Student: The target is Adenain from Trichonephila clavipes: MDGNQIQFILSHDPVTAPFFRGVYASDTIPILKKKSTIVVNLDASSQPGSHWLAFYHENNCIEFFDSYGYPPEYYGEGFRDFVSKFSTVSWNCIPFQSPTSNVCGAYCIYFIFKRSQGNSMYSITNTLLHCQKNDFRIFQFVKKRYGVRMIFRQ

The starting nanobody, numbered sequentially along its chain, is: QVQLQESGGGLVQAGGSLRLSCAASGSSDPLDRMDWDRQAPGKQRELVATIYSSGSKTYADSVKGRFTISRDNAKNTVYLQMNSLKPEDTAVYYCNARFLNRYGIMTLYWGQGTQVTVSS

Co-folded model of the target and the binder:
């Protein structure tokens, strides 16, 4: 799943579109001042996408969702610097995605969809913790809801 | 609500010492780690020292041997002992604390900062 697919999906879903600001490279992340969501590639704008990360912002609090469960600073000082501008930063420490699967973009879409519905990060994380085969479930969610041509790889 | 209160900043002559304190309150979640960061005028924020819940400590190369991080669990307070201060140590010093909840969510809170000024 590439950045153009993610951009199209989240910009056209009536649940996510009101808050979605776009897909960005790691060196182009915008200033966030309102309730908003973004998807970020860990690579700089001159690079092809390698891993997708999701952010939710509200009231100077930033939530960072990574399907691999790493902290923002794991991906470099740019991410550490970005999140340091907010009074509160939250992220999932538990990995949900298998290291061999190709569904990180789908996880970002799932997180943003659920968060845009009003579910808390805690509720979303708790659901993922208590479900089996999350990679396949997350792949099926995106395929069923958006009709995207995707190949599930484990 | 988690609150972090820094204290102990001020003006000191080069070669002098200061002790910063950061008191944490308002969390029922376990403390995972506490950091001291600093930001000099016109520069990016820099990690200075970390103390983990295990008691392990790490330091930036620029402060090794001069700064010591420590913690008092009874007071929920972390300290930064700064010795042999140099003008280059002039910055706003921020504490931050990370709390891990039962859902695997880490939350980081920042203090408001305390000014340290080292005169030559």
């Amino acid at each position: 799943m590439d950045g153009n697919q993610i951009q199209f999906i989240l910009s056209h879903d009536p649940v996510t579109a009101p808050f979605f600001r776009g897909v960005y490279a790691s060196d182009t992340i915008p200033i966030l001042k309102k309730k908003s969501t973004i998807v970020v590639n860990l690579d700089a704008s001159s690079q092809p996408g390698s891993h997708w990360l999701a952010f939710y912002h509200e009231n100077n609090c930033i939530e960072f969702f990574d399907s691999y469960g790493y902290p923002p600073e794991y991906y470099g000082e740019g991410f550490r610097d970005f999140v340091s501008k907010f009074s509160t930063v939250s992220w999932n420490c538990i990995p949900f995605q298998s290291p061999t699967s190709n569904v990180c973009g789908a996880y970002c879409i799932y997180f943003i969809f659920k968060r845009s519905q009003g579910n808390s990060m805690y509720s979303i994380t708790n659901t993922l913790l208590h479900c089996q085969k999350n990679d396949f479930r997350i792949f099926q969610f995106v395929k069923k809801r958006y009709g995207v041509r995707m190949i599930f790889r484990q | 609500q988690v609150q972090l209160q820094e204290s102990g900043g001020g003006l000191v002559q080069a070669g002098g010492s200061l002790r910063l304190s950061c008191a944490a309150s308002g969390s029922s979640d376990p403390l995972d780690r506490m950091d001291w960061d600093r930001q000099a005028p016109g520069k990016q924020r820099e990690l200075v020292a970390t103390i983990y819940s295990s008691g392990s400590k790490t330091y930036a190369d620029s402060v090794k041997g001069r700064f010591t991080i420590s913690r008092d669990n009874a007071k929920n307070t972390v300290y930064l002992q700064m010795n042999s201060l140099k003008p280059e140590d002039t910055a706003v010093y921020y504490c931050n604390a990370r709390f891990l909840n039962r859902y695997g969510i880490m939350t980081l809170y920042w203090g408001q900062g305390t000014q340290v000024t080292v005169s030559s």

Tutor: Every structure and outcome here is predicted by a model, not measured.

Student: What happens with M106->Q, T107->K and Y109->T in the binder's CDR3?

Tutor: Predicted affinity falls sharply. In the parent, M106 pairs its backbone with the target's strand residue W91 and rests against W91 and C93, T107 hydrogen-bonds to target S90, and Y109 lies on target T88. The mutant cannot be placed reliably, so no single change can be blamed.

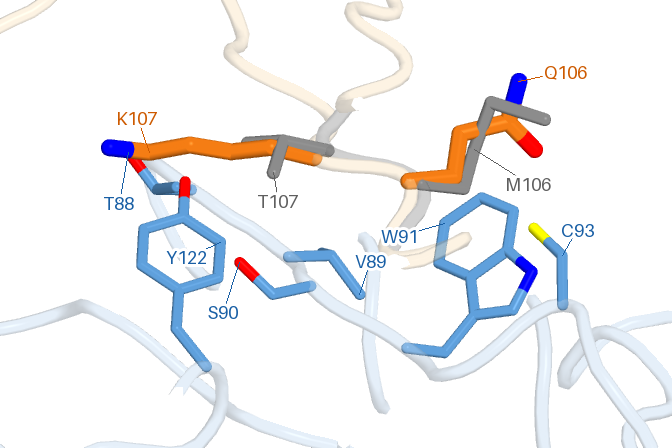
M106->Q and T107->K near target S90, W91 and C93, with old side chains gray, new ones orange and target residues blue. Throughout, dashed lines are the polar contacts of just the one model drawn; the discussion ignores those that don't recur across predictions.

Student: And R33->P in CDR1, with Y103->V and G104->P in CDR3?

Tutor: The predicted effect is strongly negative. R33's faint contact with target E73 disappears, and V103 only grazes the target where tyrosine leaned on helix residues Y122 and N126. P104 keeps the backbone hydrogen bond to target C93 and adds packing on I94 and T125, but binder L100 leaves C93.

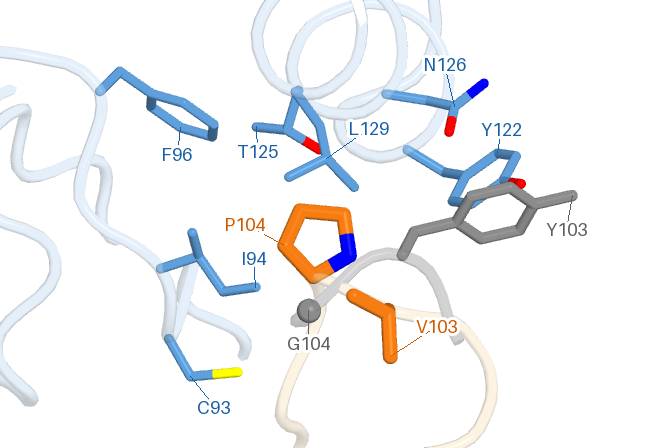
G104->P and Y103->V near target C93, I94, Y122 and T125.

Student: What about T107->I alone?

Tutor: Predicted affinity holds steady. Isoleucine has no hydroxyl and trades the hydrogen bond to target S90 for light contacts nearby, so that bond seems dispensable.

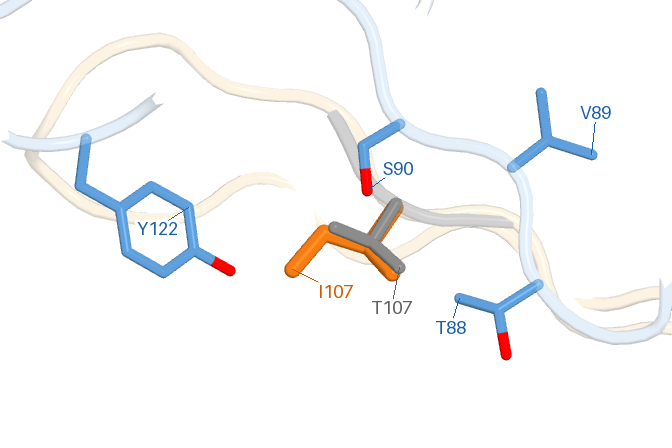
T107->I beside target T88, V89, S90 and Y122.

Student: And Y103->F?

Tutor: The predicted effect is neutral. The ring stays on target Y122 but loses N126, suggesting the hydroxyl contributes little.

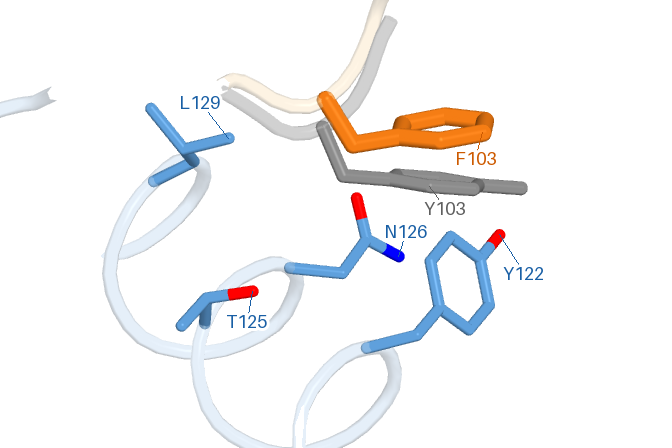
Y103->F beside target Y122 and N126.

Student: How do L100->I, L108->F and Y109->R fare in CDR3?

Tutor: Predicted affinity drops steeply. In the parent, L100 touches target C93, while L108 pairs its backbone with target V89 and sits against W91. These changes and the loss of Y109's ring may disturb that fit, but the mutant's placement is too uncertain to say.

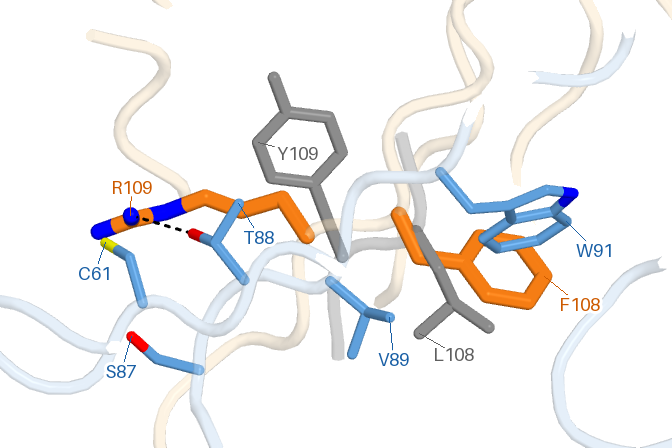
L108->F and Y109->R near target T88, V89 and W91.

Student: What does R33->N do by itself?

Tutor: Its predicted effect is negative. Arginine only brushes the target's E73, and asparagine makes no lasting contact. A long, positive side chain near that acid may matter more than the slight contact suggests.

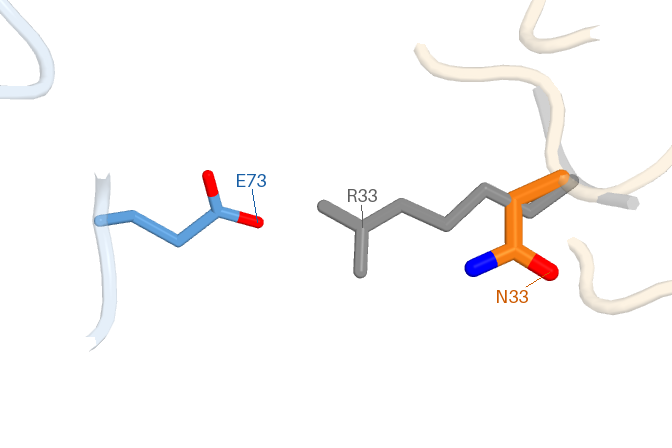
R33->N with target E73.

Student: Suppose we combine Y103->S, G104->W and Y109->L?

Tutor: Predicted affinity is about unchanged. S103 retains target Y122, and W104 keeps the backbone bond to C93 while covering I94 and L129. L109 has only a light hold on target T88. Elsewhere, binder D37 loses its salt bridge to target R80, and binder R98 and L100 lose packing. Gains and losses may cancel.

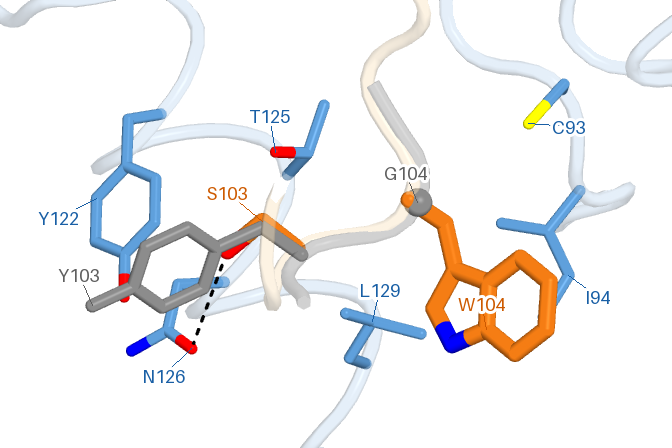
G104->W and Y103->S near target C93, I94, Y122 and L129.

Student: And R33->L, G104->T and L108->Y?

Tutor: Predicted affinity falls. T104 adds a hydrogen bond to target T125 and packing on I94 and L129, while Y108 preserves leucine's contacts. However, L33 makes no stable contact, and the salt bridges from binder D37 and R98 to target R80 and E73 break. Losing R33 may contribute, as it did alone.

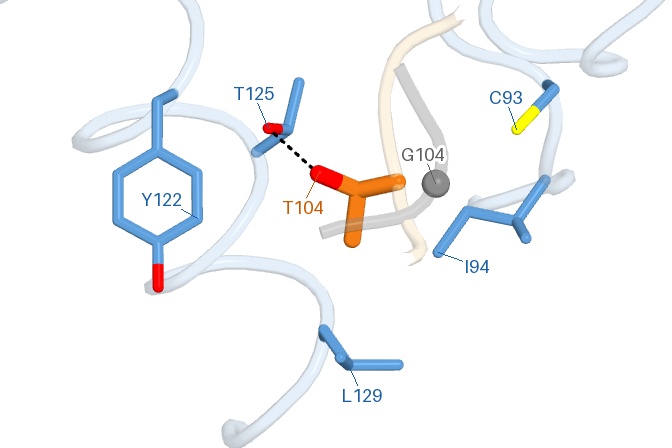
G104->T near target C93, I94, T125 and L129.

Student: What about K57->I in CDR2, with R102->D and Y103->V in CDR3?

Tutor: The predicted effect is positive, and this mutant becomes the parent. Where R102 had no regular partner, D102 packs against target Y122 and hydrogen-bonds to it, as a carboxylate can with a hydroxyl. V103 keeps Y122 and N126 and adds the hydrophobic L129. Position 57 stays out of contact, and binder L100 and W110 lose some packing. A better grip on the helix is plausible, though no change is isolated.

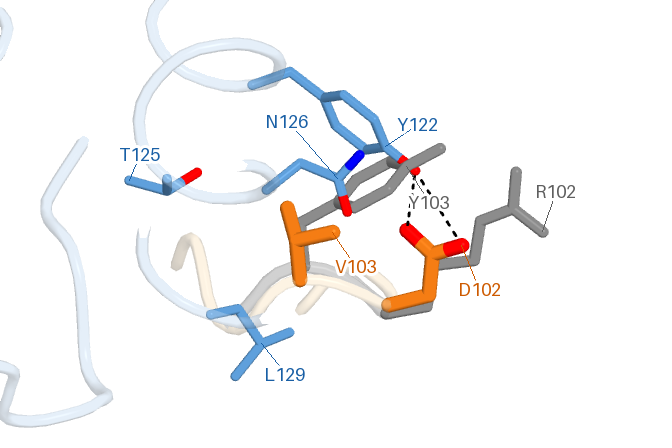
Y103->V and R102->D beside target Y122, N126 and L129.

Student: How about R98->M, I105->V and T107->Q, all in CDR3?

Tutor: Predicted affinity goes down. Uncharged methionine gives up R98's salt bridge to target E73 and scarcely reaches W91. The smaller V105 keeps target M121 and T125 but loses Y122, and Q107 drops the hydrogen bond to S90. Since that bond seemed dispensable, the other losses are likelier causes.

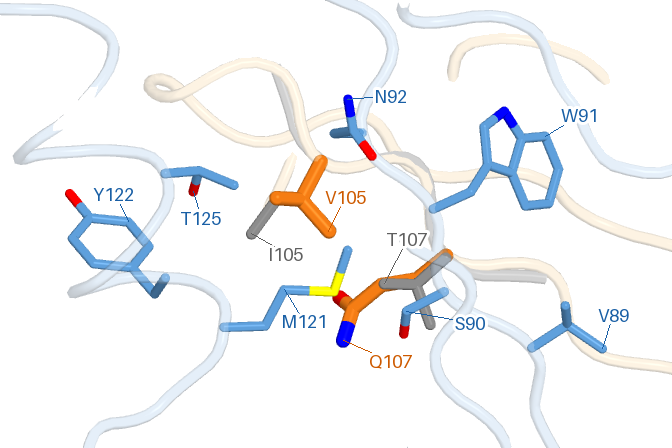
I105->V and T107->Q near target S90, M121, Y122 and T125.

Student: And D32->I in CDR1, with F99->Y and T107->I in CDR3?

Tutor: Predicted affinity rises, making this the new parent. Positions 32 and 99 have no persistent target contact before or after, I107 again trades its hydrogen bond for light touches, and binder V103 shifts from target L129 to T125. The contacts don't explain the gain.

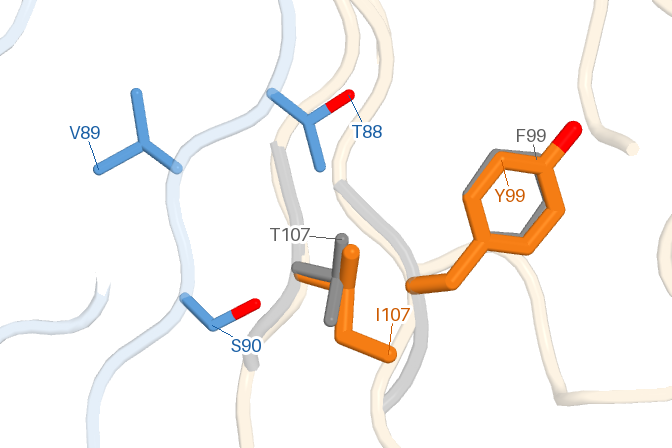
T107->I and F99->Y with target T88, V89 and S90.

Student: What follows from R98->L, D102->V and I107->E?

Tutor: The predicted effect is negative. L98 still lies on target W91 and V102 on Y122, but the salt bridge to E73 and the hydrogen bond to Y122 are gone. E107 only skims the target strand. Packing alone seems a poor substitute for those polar links.

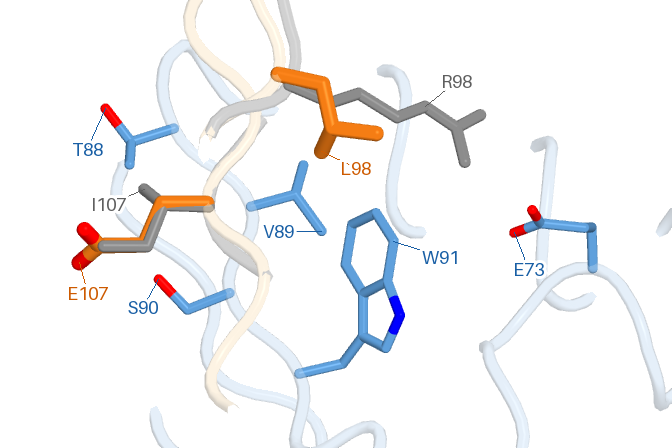
R98->L and I107->E near target E73, S90 and W91.

Student: And R98->Y, L108->I and Y109->R?

Tutor: Here predicted affinity falls a long way. Y98 loses both target E73 and W91, while I108 keeps leucine's contacts. R109 leaves target T88 for loop residue S87, hydrogen-bonding to its backbone. Losing the salt bridge and the ring on T88 could both contribute.

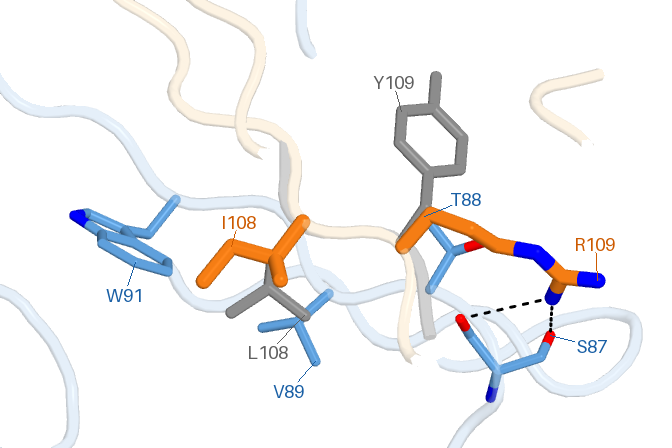
L108->I and Y109->R beside target S87, T88, V89 and W91.

Student: What does S28->N do in CDR1?

Tutor: Predicted affinity hardly moves. Neither residue engages the target, though binder V103 regains target L129.

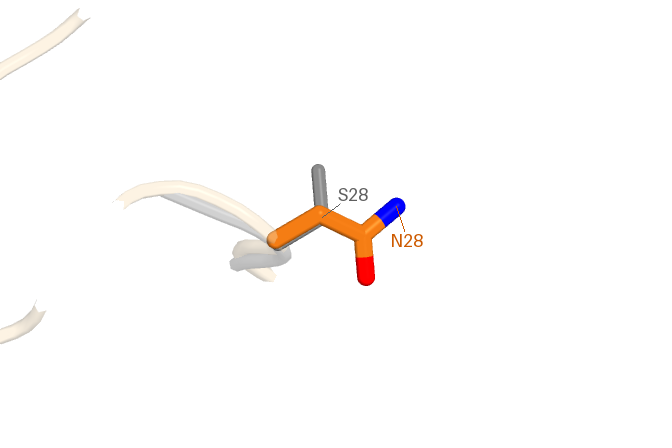
S28->N, with no target residue close enough to draw.

Student: And M34->R, also in CDR1?

Tutor: Predicted affinity rises, and the change is kept. Neither side chain holds a target contact, so the cause is unclear. Extra positive charge might suit the target's acidic E73, E77 and D81, but that is conjecture.

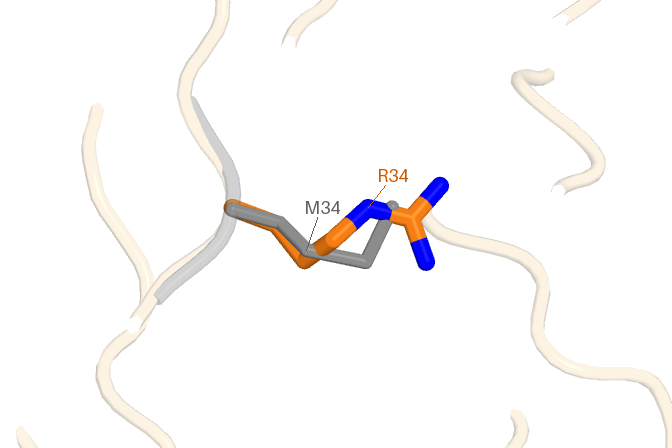
M34->R, with no target residue close enough to draw.

Student: Which design is best overall?

Tutor: That last mutant, carrying D32->I, M34->R, K57->I, F99->Y, R102->D, Y103->V and T107->I. Its predicted affinity is far above the start's, and its interface is modelled confidently.

Its sequence is: QVQLQESGGGLVQAGGSLRLSCAASGSSDPLIRRDWDRQAPGKQRELVATIYSSGSITYADSVKGRFTISRDNAKNTVYLQMNSLKPEDTAVYYCNARYLNDVGIMILYWGQGTQVTVSS

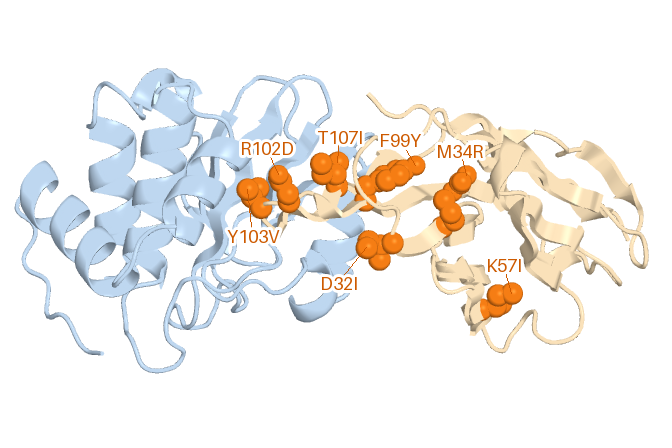
The final complex, with the target pale blue, the binder pale orange and side chains that differ from the start as orange spheres.

Student: So what does this target want from a binder?

Tutor: The predictions favor a CDR3 running along the target's strand, with binder G104, M106, L108 and framework W110 bonding backbone to backbone with target C93, W91, V89 and S87. Hydrophobic M106 and L108 cover target W91, and Y109 covers T88.

Against the target's helix, they favor a hydrogen-bond acceptor, D102, at Y122, and hydrophobic V103 and I105 across M121, Y122, T125 and L129. Binder position 103 tolerates several side chains, and 107 needs no hydroxyl. Framework Q44 adds a hydrogen bond to target D81.

They also favor arginine at binder positions 98, which pairs with target E73, and 33 and 34, whose roles are less clear. Avoid replacing R33 or R98, and be wary of arginine or threonine at 109. Each of these lowers predicted affinity wherever it is tried, though only R33 is tested alone.